Q: What surface does this 84-residue minibinder cover on its target, a viral glutaredoxin?

Target: MIKLFKTENCPACKALLQELTKRNIPYEVVSDLTFAAEHGIRSAPAILTKEGTVLRTSQEIMKFLKAA

Starting binder: QFFFENGKIPDDDFKEYMKNQIFLLLFIIKENKKLGDEEMIKILREIVEEFRRKRKEIFKRRPISEKQKRLFLEKLKELVKALQ

Predicted structure:
Amino acid sequence: MIKLFKTENCPACKALLQELTKRNIPYEVVSDLTFAAEHGIRSAPAILTKEGTVLRTSQEIMKFLKAA
Amino acid sequence: QFFFENGKIPDDDFKEYMKNQIFLLLFIIKENKKLGDEEMIKILREIVEEFRRKRKEIFKRRPISEKQKRLFLEKLKELVKALQ
Repeated sequence: MIKLFKTENCPACKALLQELTKRNIPYEVVSDLTFAAEHGIRSAPAILTKEGTVLRTSQEIMKFLKAA
Repeated sequence: QFFFENGKIPDDDFKEYMKNQIFLLLFIIKENKKLGDEEMIKILREIVEEFRRKRKEIFKRRPISEKQKRLFLEKLKELVKALQ
């Protein structure tokens, strides 16, 4: 199951959550800042794939959505 | 270096955050509303251009205030509501 790093006051996080749900992509929301720091995540949204790859930029996340 | 719950966001991190926010929102809007949302895409472009102008000016002269950062976030929230 992928993990979506999400914070409050993150409009793209909300839109991305809705898009993942619409596409039937199972996800777990993570908001723990220690988790973000451990994975080199500096901002939301970010996706940790099942393979352990961190998708940080909009380009990476868009590519993930297109391939899913 | 982590910025979300630290009370302040470094200006470079805020700029990257806003870029990613705008690009993802634009992508999701285009994926969901193919024809009827040309006006929404125009609005997103205007927000992107306004952000770039203000970012350049602020970056050259003084830091982006936390109030200005919140105002940009509120504009993005309004845009997300318009998707509904």

A: It covers the target helix running from P11 to R23, another from S58 to K66, and nearby loops, including R42 to P45. The binder's first helix makes most of the contacts, its N-terminal loop reaches target L33 and R42, and its third helix meets target N9 and P11. All structures and binding changes here are computed predictions, not measurements.

Q: Is the binder's F51Q mutant stronger or weaker than the starting design?

A: Weaker, by prediction, so the start remains the running best. Position 51 is in the second helix, and neither side chain holds a steady target contact there. Elsewhere, binder L83 gains contact with target A15, while binder K77 stops resting against target N9. Replacing an aromatic ring with a polar amide may disturb the binder's own packing.

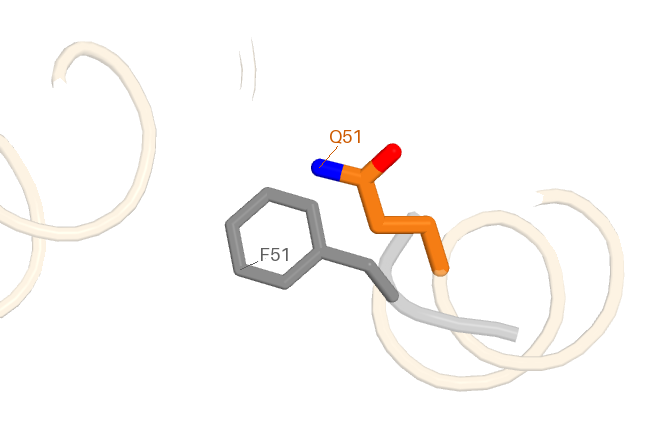
The F51Q swap, old side chain gray and new orange, with no target residue (blue in the close-ups) near enough to draw. Here and below, any dashes link polar atoms that lie close in one sampled model; the text goes by what most predictions agree on, which may be fewer bonds.

Q: Is Q21H predicted to bind the target more strongly?

A: No, it appears to bind far more weakly. Binder Q21, in the first helix, lies against target A12 and hydrogen-bonds to its backbone. The mutant cannot be placed reliably, so its contacts are unknown, but a rigid imidazole may be unable to reproduce the flexible amide's bond.

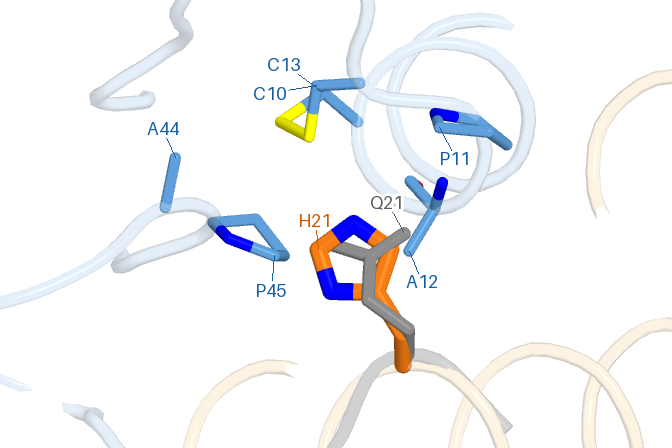
Q21H with target C10, P11, A12, C13, A44 and P45.

Q: What is the impact of K54Q on binding strength?

A: Predicted strength increases, and this mutant becomes the running best. Neither lysine nor glutamine at this second-helix position keeps in touch with the target, and the only contact change is that binder K77 loses its packing against target N9. The contacts don't explain the gain.

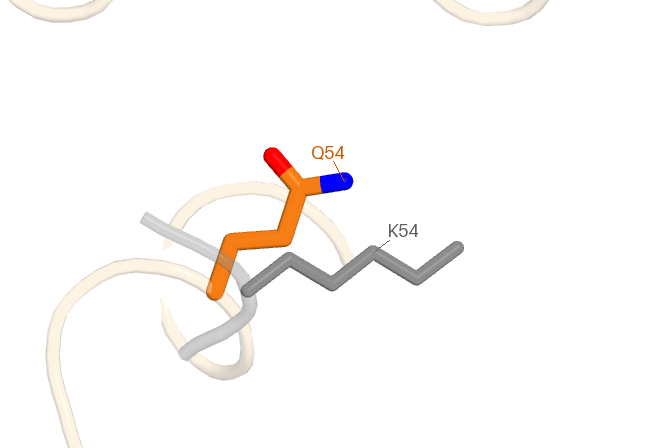
K54Q, with no target residue close enough to draw.

Q: With K54Q in place, does Q21H bind more tightly or more loosely than the running best?

A: More loosely, in the prediction. Histidine still sits against target A12 but lacks the backbone hydrogen bond. Two nearby contacts also go, binder L25 with target P11 and binder I28 with target L16. This suggests that filling the space is not enough, and that glutamine's bond helps seat the helix.

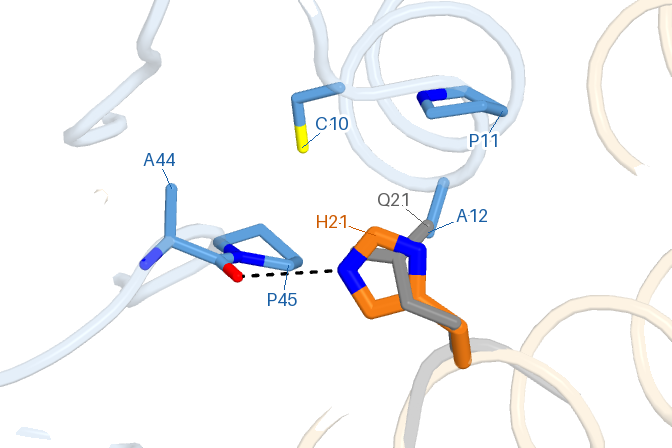
Q21H beside target C10, P11, A12, A44 and P45.

Q: Would leaving out Q21P mean missing a better binder?

A: No, predicted binding falls sharply. No dependable bound arrangement emerges for this mutant. Proline has no side-chain amide to offer the backbone of target A12, and it also tends to kink helices, so both effects may contribute.

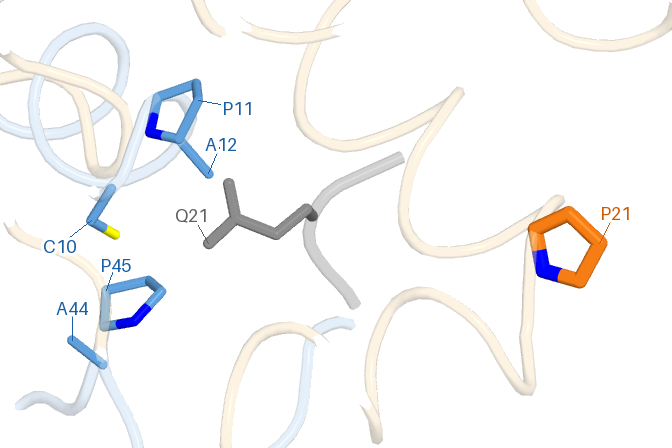
The Q21P mutant laid onto the earlier design's pose, with target C10, P11, A12, A44 and P45.

Q: Is L73F a stronger or weaker binder than the running best?

A: Neither, it is predicted to be about on par and is not kept. Binder L73, in the third helix, only grazes target N9 and P11. The larger phenylalanine settles against P11, and binder L24 picks up target L16, but binder K77 loses its hydrogen bond to target N9. These changes may offset each other.

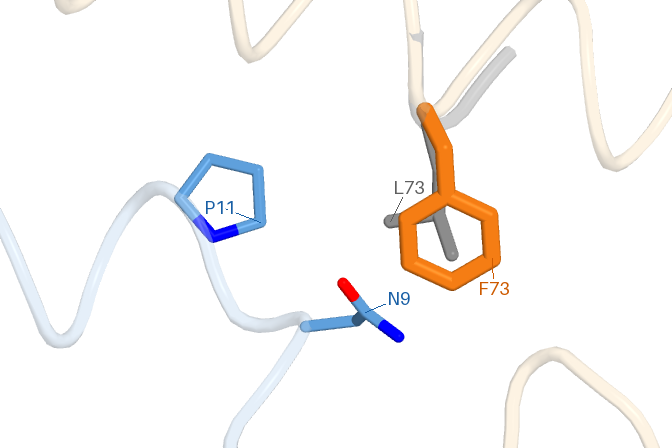
L73F with target N9 and P11.

Q: Is F2Y expected to bind more strongly?

A: No, it appears comparable, so the running best stands. Binder F2, in the N-terminal loop, lies against target L33, A36, I41 and R42, whereas the more polar tyrosine finds no lasting contact. That this costs so little suggests the ring's packing contributes little.

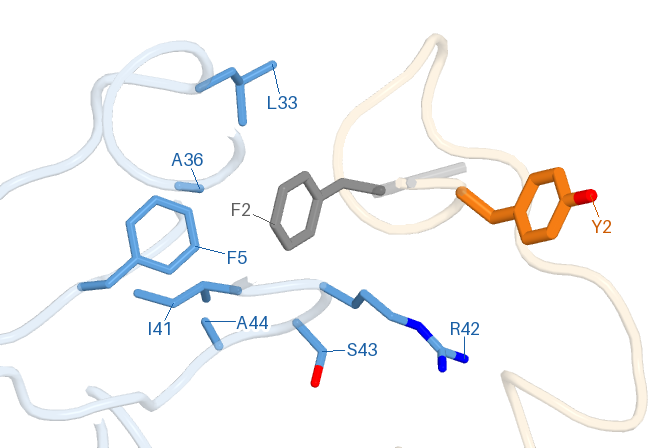
F2Y with target residues including L33, A36, I41 and R42.

Q: What does N32A do to binding strength?

A: Computed strength increases, and N32A joins K54Q in the running best. Binder N32, in the first helix, hydrogen-bonds to target E19 and K22, while alanine makes no steady contact. Binder E31 now presses against E19 despite their like charges, and binder I47 meets target P11. Binder I28 loses its contact with E19, and binder K77 its hydrogen bond to target N9. Alanine favors helices, which may outweigh polar bonds that water could make just as well, though the contacts alone don't settle the cause.

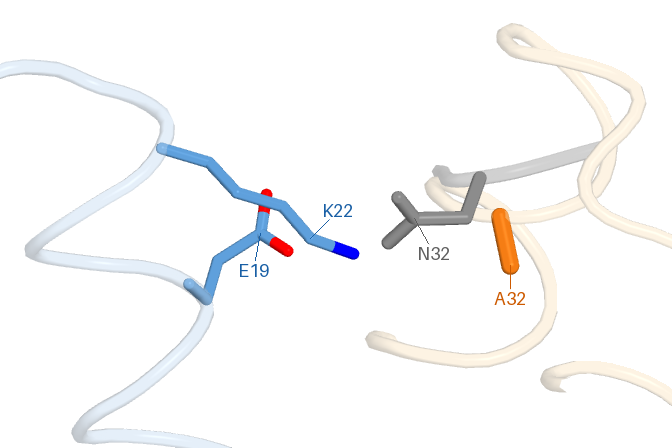
N32A with target E19 and K22.

Q: Does Q1N bind more tightly or more loosely than this running best?

A: Neither, it is modelled to bind about as well and is not carried forward. The binder's first residue goes from no steady contact to just brushing target L33. Shortening an amide side chain at the chain's end probably matters little.

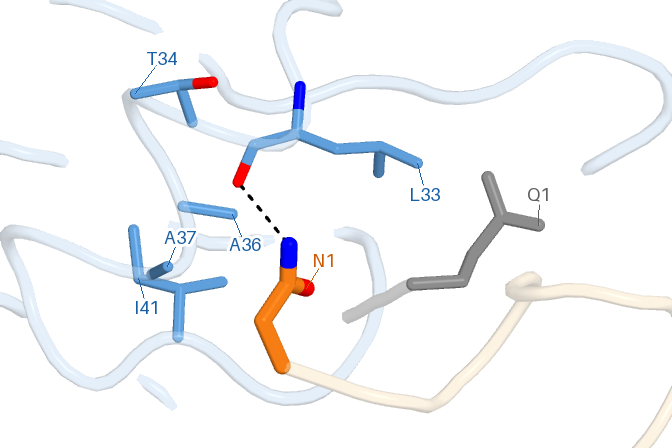
Q1N, with the old binder laid onto the new pose, near target L33, T34, A36, A37 and I41.

Q: With N32A now present, would skipping Q21P mean missing a better binder?

A: No, predicted binding drops steeply, and again the mutant has no trustworthy placement. The improved background does not rescue proline, consistent with a need for glutamine's bond to target A12 and a regular first helix.

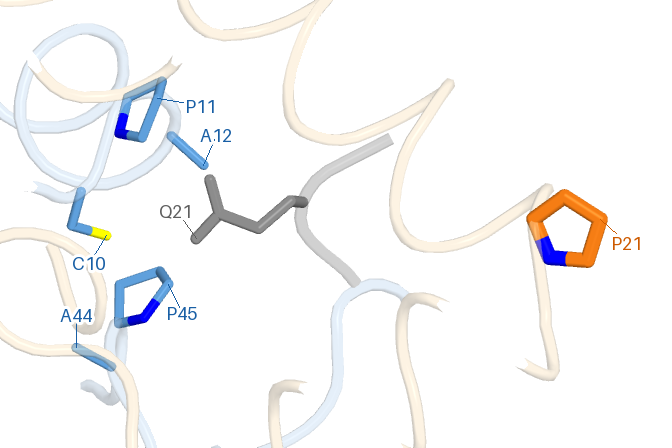
Q21P overlaid on the earlier design's pose, beside target C10, P11, A12, A44 and P45.

Q: Is F3Y stronger or weaker than the running best?

A: About level in the prediction, so F3 stays. That binder loop residue rests against target R42, while tyrosine, with its added hydroxyl, only skims R42 and S43. Binder I28 also loses contact with target L16. Neither loss seems decisive here.

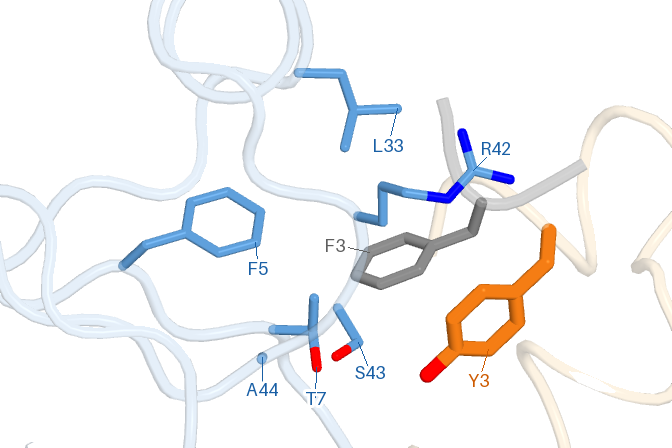
F3Y with target residues including L33, R42 and S43.

Q: Is L35E predicted to bind more strongly?

A: No, it appears comparable and is not kept. Binder L35, in the first helix, has no stable target contact. Glutamate forms a salt bridge with target K22 but also comes near the negative target E19, so attraction and repulsion may cancel.

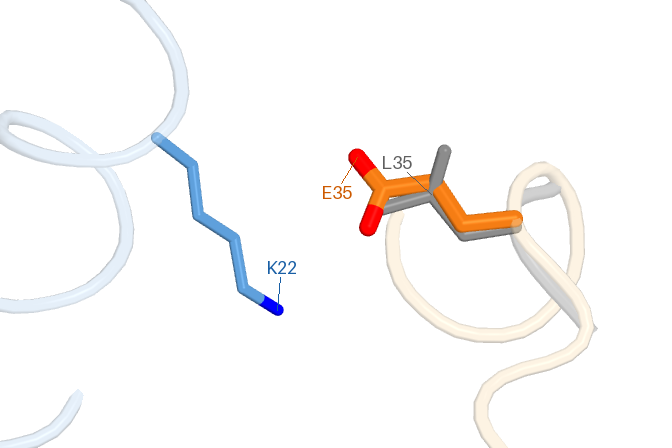
L35E with target K22.

Q: How does K75R affect binding strength?

A: Predicted strength is essentially unaffected, and the running best stays. The swap preserves a positive charge in the third helix, where neither side chain steadily engages the target. Binder F3 gains a contact with target I41, with no evident benefit.

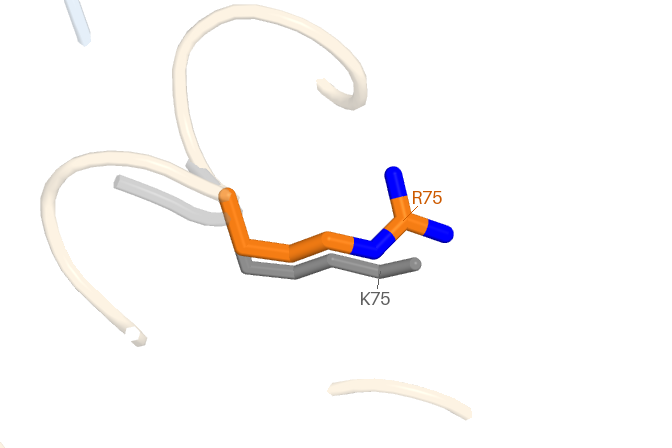
K75R, with no target residue near enough to show.

Q: Does F2L bind more tightly or more loosely?

A: Neither, it is expected to bind about as well, so F2 remains. In the running best, binder F2 touches target A36 and R42, while leucine lies against target F5, T7 and L33. The loop seems able to settle in different places to similar effect.

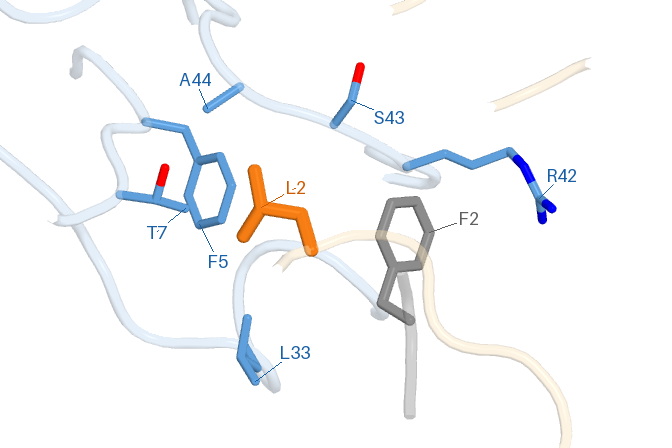
F2L, with the old binder laid onto the new pose, near target residues including F5, T7, L33 and R42.

Q: Would passing over E31D mean missing a better binder?

A: No, predicted binding is much weaker. Binder E31, in the first helix, forms a salt bridge with target R23 and lies against target E19. Aspartate, one carbon shorter, pairs with target K22 instead and loses the packing against E19 while staying near its charge. Binder I28 loses target L16, and binder L79 gains target P11. Since the charge is unchanged, the reach to R23 is probably what matters.

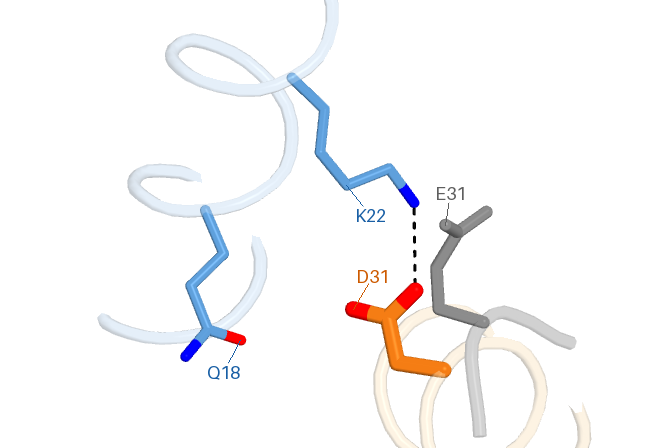
E31D, with the old binder laid onto the new pose, near target Q18 and K22.

Q: Is F3H a stronger or weaker binder than the running best?

A: Neither, it is predicted to be on par and is not adopted. Histidine gives up binder F3's contact with target R42 and only brushes target L33. As with tyrosine, a more polar ring seems tolerated in this loop.

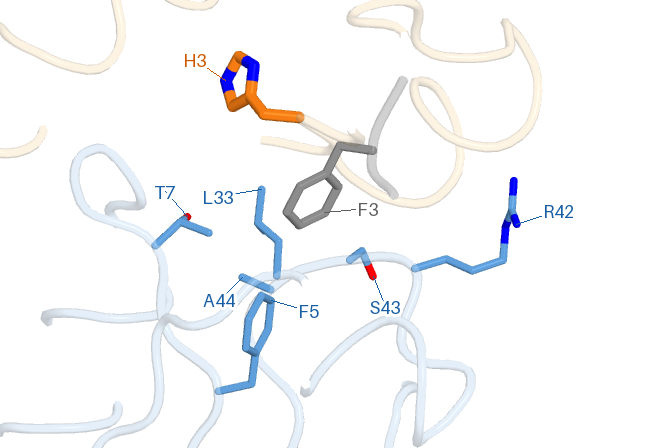
F3H with target F5, T7, L33, R42, S43 and A44.

Q: Which design is best overall?

A: The one carrying K54Q and N32A. It is predicted to bind far better than the start, and its interface is modelled with confidence.

Final binder: QFFFENGKIPDDDFKEYMKNQIFLLLFIIKEAKKLGDEEMIKILREIVEEFRRQRKEIFKRRPISEKQKRLFLEKLKELVKALQ

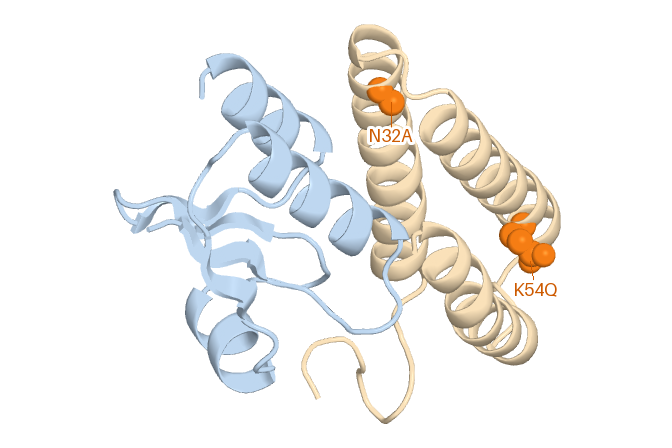
The whole final complex, target pale blue and binder pale orange, with the side chains changed by N32A and K54Q as orange spheres.

Q: What does this target want from a binder?

A: The predictions favor a helix that combines a nonpolar face with well-placed polar side chains. Binder L24, L25 and I28 cover target P11, A12, A15, L16, P45 and I61, and binder F27 lies across target M62, L65 and K66. Binder I47, F51, L76, V80 and L83 gather around target P11. Binder N20 hydrogen-bonds to target S58, and binder D13 pairs with target R42. Except for F51, these positions are never swapped, so their roles rest on the modelled structure alone.

The clearest preferences in the binder are glutamine at 21, bonding to the backbone of target A12, and glutamate at 31, long enough to reach target R23. Alanine is favored over asparagine at 32, and glutamine over lysine at 54, although neither steadily touches the target. The swaps tried at binder positions 1, 2, 3, 35, 73 and 75 make little difference. The predictions argue against histidine or proline at 21, aspartate at 31, and trading the ring at 51 for glutamine.